Fitting an antibody to a helical surface of mixed polarity

A helical surface that mixes isoleucines, histidines and tyrosines with lysines and glutamates poses a double problem: a binder must cover nonpolar side chains without leaving their charged and polar neighbours unpartnered. The site considered here belongs to a Staphylococcus indigoidine synthesis protein, possibly one domain of it, and the binder is an antibody Fv. The structures and binding effects described below, however plausible, are computed predictions and have not been measured.

Target sequence: MNFDNYIFDFDGTLADTTSCHVYATQQAFKKLKLEEPSVDKILEALDVSLDESFKIVANQELTEQELKQLVHTYHIYYSEYEIHYLKEYSGIS

Starting antibody: VH: EVKLVESGGDLVKPGGSLKLSCAASGFDFDDYFMSWVRQTPDKRLEWVATISDDGSSTYYPDSVKGRFTISRDNAKNTLYLQMSSLKSEDTAMYYCARGSMGDPTDLPYWGQGTTVTVSS VL: DIELTQSPSSLTVTAGEKVTMSCKSSQSEEEAKKYGYFLTWYQQKPGQPPKLLIYWASDRASGVPDRFTGSGSGRDFTLTISSVQAEDLAVYYCQNSYPLRLTFGAGTKLELK

The two are predicted to dock like this:
């Protein structure tokens, strides 16, 4: 797995990085008005770098600028999902 | 041409309320996160609030949480900031700012600002 | 929350000189590896709102002259003006955001002799 984004929750259980990755990928494509990739297609591309994952799951050629924007937006939504997951698990809003 | 025009700044007493507006034009308003950023008299920039493109999520620093409410009306291309329980430290120039598509963190477009003064 | 420390607080230079200013982040080493490149620079001229100069630490915004260069990584970032022009008189602010919380440095004021 070429992903560098890991967190641990309060009790030491590793957060589900696959769920964070799927959510963040779909939100990044959606917010940039690109066709949202299916969950299955995202899961097929887990063994590569983040950049290569986006190139694989996209239904169109990505420009260098689009790829940079996808990576930036992905990290925003990845971190938002992690925070909401931790709050929901801990019972803190 | 992207254009953001703030209004509603005024002189108010501590404990008072005020509602700011930002009229947006020149872009598809409902595609963008919008933010309020204020500049205090000492020229420091302070983030005040951010709202998602569809209005479903809002974000605030602790300094204004519970006192300020950001909102938007996408049919009117207008952003709002409802301020209550105003304090002297809320005295500032308030800017409306637009992020990049899908990314509220870089602010390429700013209005000219509207001044809020909180004084007894 | 992240703190951004800008230095120096002010600079006085002659037109044509090279200027360098610093922005240092309080992010953890781990966060800096993931998100440290999401640093933004703004220019604010007297009587105007801030203007985006540099995003992603080193990418120039549209219309920004080549003399402005953003650089750095991790927690240490630099804005360089290779040959200062009269119109560059401004306060320069760095900004970071994570997670969706915008933090600004206190600014570096650039003055011309």
């Amino acid at each position: 797995m070429n992903f560098d984004n890991y967190i641990f929750d309060f009790d030491g259980t590793l957060a589900d990085t696959t769920s964070c990755h799927v959510y963040a990928t779909q939100q990044a494509f959606k917010k940039l008005k690109l066709e949202e990739p299916s969950v299955d297609k995202i899961l097929e591309a887990l063994d590569v770098s983040l950049d290569e994952s986006f190139k694989i799951v996209a239904n169109q050629e990505l420009t260098e600028q689009e790829l940079k924007q996808l990576v930036h937006t992905y990290h925003i939504y990845y971190s938002e999902y992690e925070i909401h997951y931790l709050k929901e698990y801990s019972g803190i809003s | 041409e992207v254009k953001l025009v703030e209004s509603g700044g005024d002189l108010v007493k501590p404990g008072g309320s005020l509602k700011l507006s930002c009229a947006a034009s020149g872009f598809d308003f409902d595609d963008y996160f919008m933010s309020w950023v204020r500049q205090t008299p000492d020229k420091r920039l302070e983030w005040v609030a951010t709202i998602s493109d569809d209005g479903s999520s809002t974000y605030y620093p602790d300094s204004v949480k519970g006192r300020f409410t950001i909102s938007r009306d996408n049919a009117k291309n207008t952003l709002y900031l409802q301020m209550s329980s105003l304090k002297s430290e809320d005295t500032a120039m308030y800017y409306c700012a637009r992020g990049s598509m899908g990314d509220p963190t870089d602010l390429p477009y700013w209005g000219q600002g509207t001044t809020v003064t909180v004084s007894s | 929350d992240i703190e951004l420390t800008q230095s120096p607080s002010s600079l006085t230079v002659t037109a044509g000189e090279k200027v360098t200013m610093s922005c240092k982040s309080s992010q953890s080493e781990e966060e800096a590896k993931k998100y440290g490149y999401f640093l933004t620079w703004y220019q604010q001229k007297p009587g105007q709102p801030p203007k985006l100069l540099i995003y992603w630490a080193s990418d120039r915004a549209s219309g920004v002259p080549d003399r402005f260069t953003g650089s750095g990584s991790g927690r240490d970032f630099t804005l360089t003006i290779s040959s200062v022009q009269a119109e560059d008189l401004a306060v320069y602010y760095c900004q970071n955001s994570y997670p969706l919380r915008l933090t600004f440095g206190a600014g570096t004021k650039l003055e011309l002799k």

Numbering is sequential along each chain. Antibody residues are marked heavy or light, and unmarked residues belong to the target. Initially, heavy-chain aspartates pair with K31 and K33, CDR-H3 lies against H72, T73 and I76, and light-chain aromatics cover the stretch from K68 to S79.

The first candidate makes the change heavy S100F in CDR-H3, where the serine has no stable target contact. It scores above the starting design and is carried forward. The phenylalanine makes no stable contact either, although light Y37 now packs against H75. An indirect effect on loop shape is possible, but the contacts do not establish it.

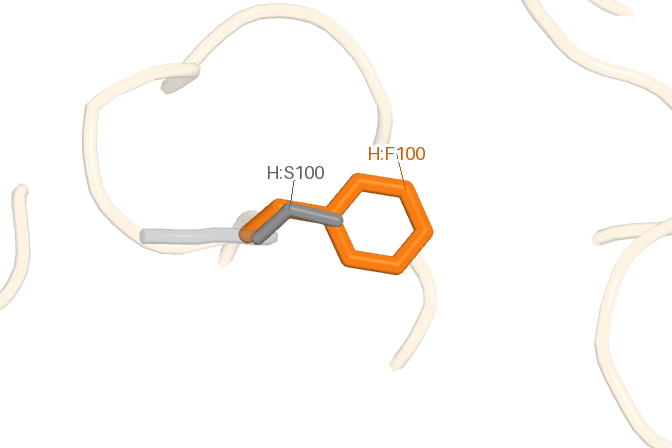
Heavy S100F, with no target residue near enough to draw; close-ups show old side chains in gray, new ones in orange and target residues in blue. In every panel, a dashed line is a polar contact in that particular model; the text goes by what most predictions agree on, which may be fewer bonds.

In CDR-L3, light L100T replaces a leucine that only grazes I76 and E80. The change is predicted to be deleterious and is dropped. Threonine makes no lasting contact, and light Y98 loses its packing on S79, suggesting that the shorter, more polar side chain supports this part of the interface less well.

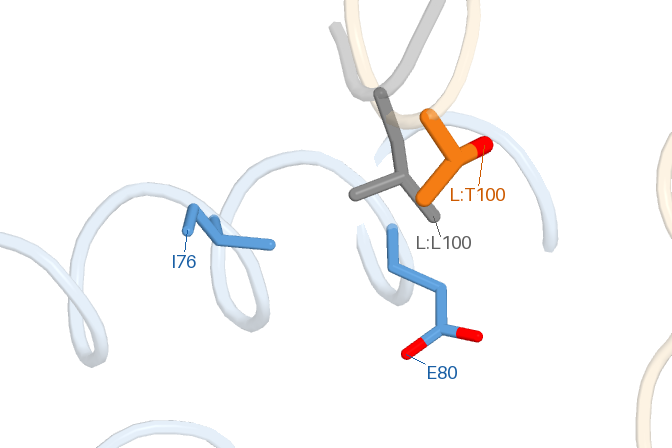
Light L100T beside target I76 and E80.

The next candidate combines heavy F33W with light Y37S/P99L. The original residues, in CDR-H1, CDR-L1 and CDR-L3, pack against K31, H75 and I83 respectively. Together the changes are predicted to be beneficial, and all are retained. In a shifted pose, the tryptophan packs on Y77 and hydrogen-bonds to it, the serine gives up the H75 contact, and the leucine still meets I83. Heavy S57 also gains a hydrogen bond to E80, heavy Y59 reaches I83, and heavy M101 reaches K31. This comparison cannot assign the gain to any one change.

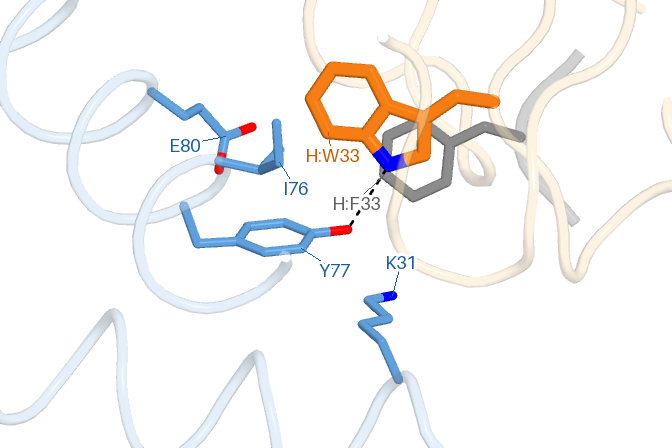
Heavy F33W with target K31, I76, Y77 and E80.

Light L100T is tried again in this new setting, where the leucine packs against I76, E80 and I83. The candidate scores far below the best design so far and is discarded. Threonine keeps none of these contacts, and heavy Y59 leaves I83. The larger penalty probably reflects how much more nonpolar surface the leucine now covers.

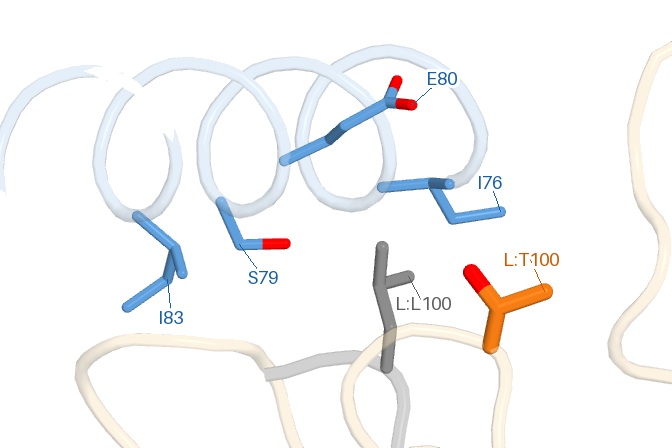
Light L100T with target I76, S79, E80 and I83.

Heavy D53Y/S57Q/G102Q alters two CDR-H2 residues, which form a salt bridge with K31 and a hydrogen bond to E80, and a CDR-H3 glycine whose backbone bonds to T73. The combination is predicted to be strongly deleterious and is rejected. The pose moves, leaving the tyrosine without a stable partner and heavy Q57 only brushing E80, while heavy Q102 bonds to K31. Heavy D31 loses its salt bridge to K33, and heavy W33 loses Y77. A neutral hydrogen bond seems poor compensation for these losses, though the individual effects cannot be separated.

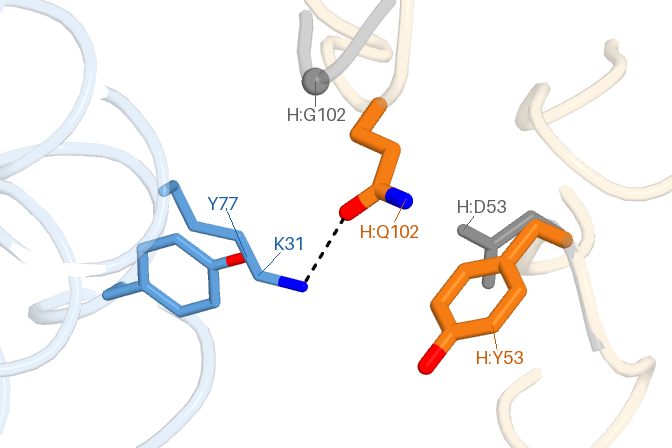
Heavy G102Q and D53Y with target K31 and Y77, the old binder overlaid on the new pose.

Heavy S56R places a long cationic side chain at a CDR-H2 position that has no steady contact. Its predicted effect is neutral, and serine stays. The arginine finds no partner either, which probably explains the indifference.

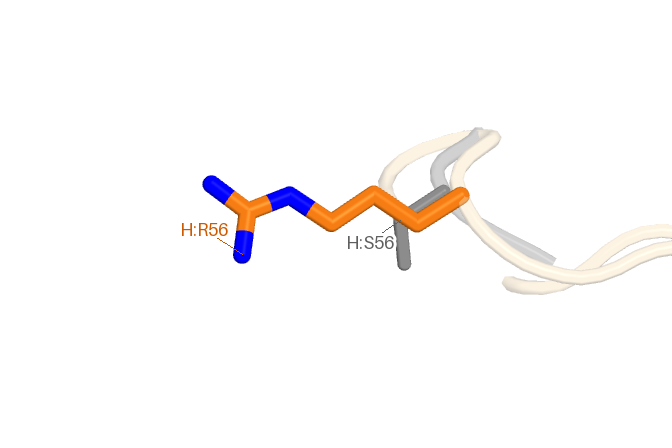
Heavy S56R, with no target residue close enough to appear.

Light L99I exchanges the leucine packed against I83 for its isomer. This candidate scores below the best design so far and is set aside. Isoleucine still touches I83, but neighbouring light L100 no longer does. Branching nearer the backbone may disturb how the two side chains sit together.

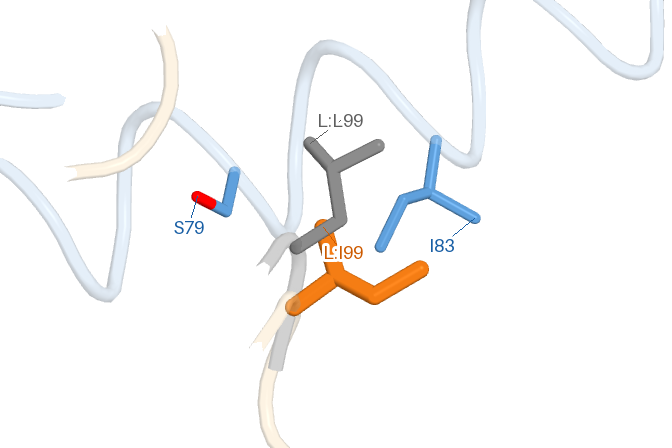
Light L99I next to target S79 and I83.

Light F38Y adds a hydroxyl to a CDR-L1 ring that packs against H72 and H75. Predicted to be beneficial, it joins the design. The tyrosine preserves that packing and hydrogen-bonds to H75, while heavy T105 gains contact with I76 and light L99 with S79. Histidine offers both a flat ring and polar nitrogens, and tyrosine plausibly satisfies both.

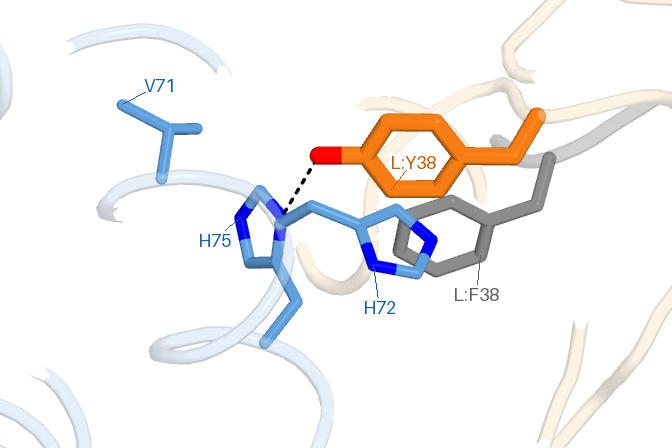
Light F38Y with target V71, H72 and H75.

Light S37Y/Y38F/L100T changes a serine without stable contacts, the tyrosine bonded to H75, and the leucine now spanning I76, S79, E80 and I83. The result scores far below the best design so far and is not kept. Light Y37 packs on H75 and bonds to it, but light F38 offers packing alone, and the threonine is disengaged. Light K34 also loses a salt bridge to E82. Given the earlier single changes, positions 38 and 100 probably account for much of the loss.

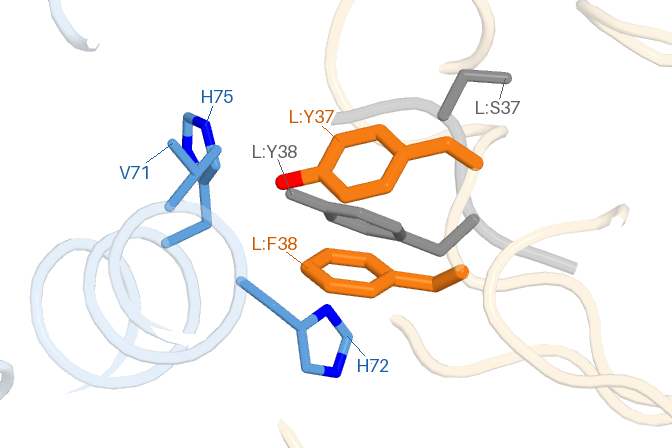
Light Y38F and S37Y with target V71, H72 and H75.

Heavy S57N replaces the serine hydrogen-bonded to E80. The change is predicted to be neutral and is not adopted. Asparagine makes a bond to the same glutamate, so either small donor appears adequate.

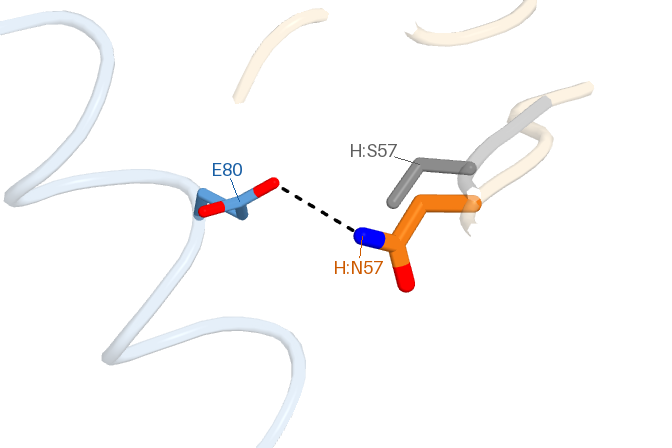
Heavy S57N beside target E80.

Heavy W33F restores the original residue in place of the tryptophan that packs on and bonds to Y77. The reversion is predicted to be deleterious, so tryptophan remains. Phenylalanine still packs on Y77 but cannot donate the hydrogen bond, and the contacts of heavy G102 with T73 and heavy T105 with I76 disappear. With this position isolated, the indole appears to contribute, probably through its NH and larger ring.

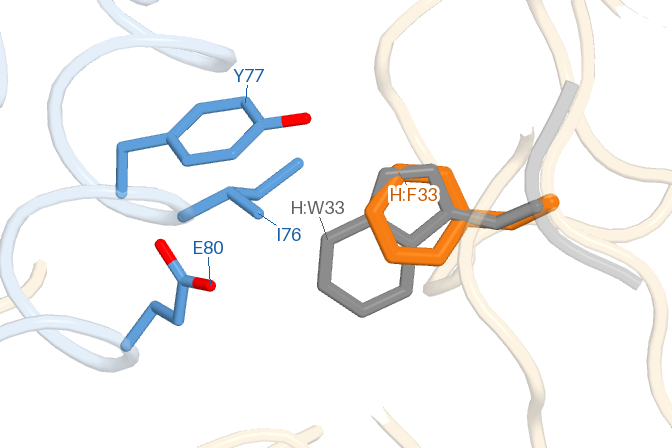
Heavy W33F with target I76, Y77 and E80.

Heavy M101Q puts an amide in place of the CDR-H3 methionine lying against K31 and K33. It scores below the best design so far and is dropped. Glutamine keeps the K33 packing but exchanges packing on K31 for a bond to its backbone, and the same heavy G102 and T105 contacts are lost. The hydrocarbon stems of the lysines may be better served by a flexible nonpolar partner.

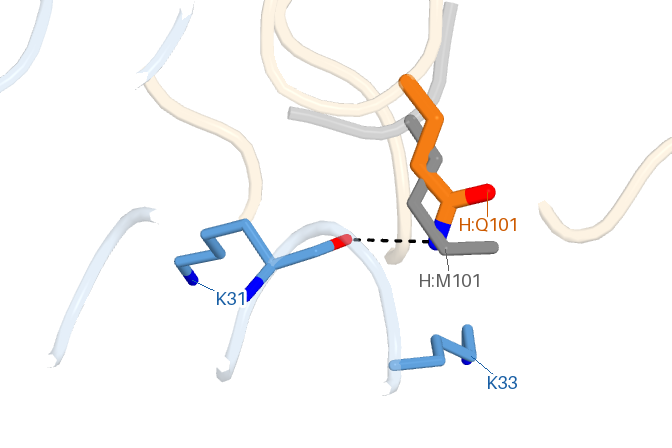
Heavy M101Q with target K31 and K33.

Another candidate joins heavy S56R to light Y38F/L100T, replacing an unengaged serine, the tyrosine on H72 and H75, and the leucine stretching from I76 to I83. It is predicted to be strongly deleterious and is discarded. The arginine now packs on H84, but the phenylalanine touches only H72, the threonine has no stable contact, and light K34 and Y35 lose their polar links to E82. Since heavy S56R alone is neutral, the light-chain changes are the likelier cause.

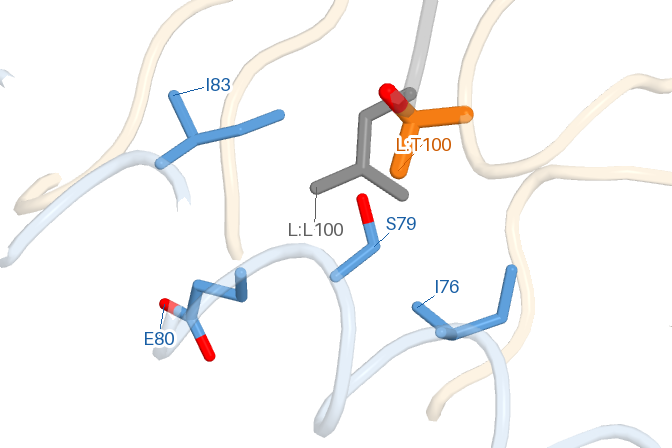
Light L100T with target I76, S79, E80 and I83.

Heavy D103M with light Y38S/Y55N replaces a CDR-H3 aspartate against H72, the tyrosine on both histidines, and a framework tyrosine that skims Q65. This candidate scores far below the best design so far and is rejected. No reliable binding arrangement emerges, so new contacts cannot be described. Disruption around H72 is a possible cause, but no single change can be blamed.

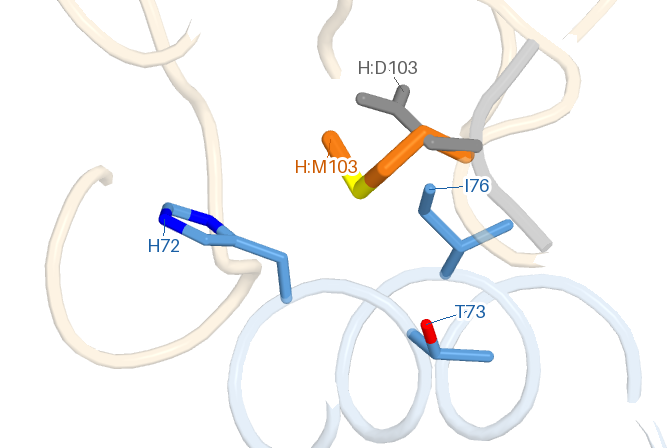
Heavy D103M with target H72, T73 and I76.

Heavy D53V, made alone, replaces the aspartate paired with K31. The change is predicted to be strongly deleterious, and aspartate is retained. Valine has no steady contact, heavy D31 and M101 both lose K33, and heavy G102 loses T73. As with tyrosine here, removing the charge appears to loosen a wider network around the lysines.

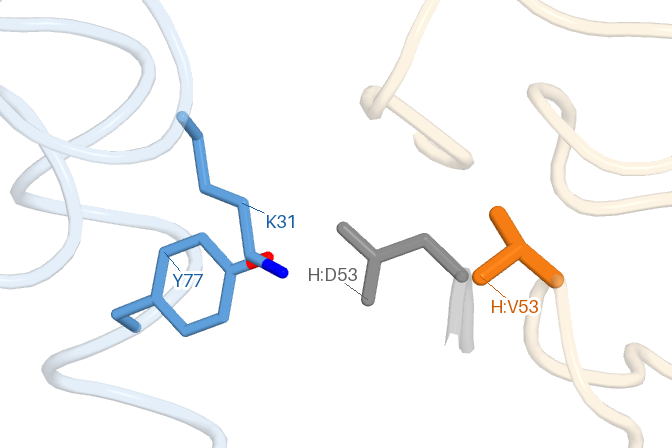
Heavy D53V near target K31 and Y77.

The best design overall carries heavy F33W/S100F and light Y37S/F38Y/P99L. It scores far above the start, and its interface is predicted with confidence.

Final antibody: VH: EVKLVESGGDLVKPGGSLKLSCAASGFDFDDYWMSWVRQTPDKRLEWVATISDDGSSTYYPDSVKGRFTISRDNAKNTLYLQMSSLKSEDTAMYYCARGFMGDPTDLPYWGQGTTVTVSS VL: DIELTQSPSSLTVTAGEKVTMSCKSSQSEEEAKKYGSYLTWYQQKPGQPPKLLIYWASDRASGVPDRFTGSGSGRDFTLTISSVQAEDLAVYYCQNSYLLRLTFGAGTKLELK

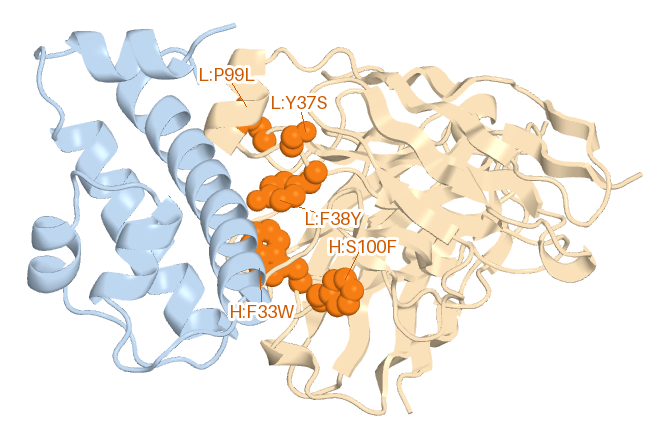
The final complex, with the target pale blue, the binder pale orange and side chains that differ from the start as orange spheres.

The predictions favor a nonpolar patch supported by well-placed polar groups. Leucines at light 99 and 100 cover I76, S79 and I83, while tyrosine at light 38 and tryptophan at heavy 33 combine packing with hydrogen bonds to H75 and Y77. The K31 and K33 region is best matched by aspartate at heavy 53 and methionine at heavy 101, and a small donor at heavy 57 suffices for E80. The salt bridges from heavy D31 to K33 and light D59 to K68, and light W56 against H72, persist but are not tested directly. The changes to avoid, on these predictions, are removing the charge at heavy 53, putting beta-branched residues in place of the CDR-L3 leucines, making heavy 101 polar, and stripping the aromatic partners of their hydrogen-bonding groups.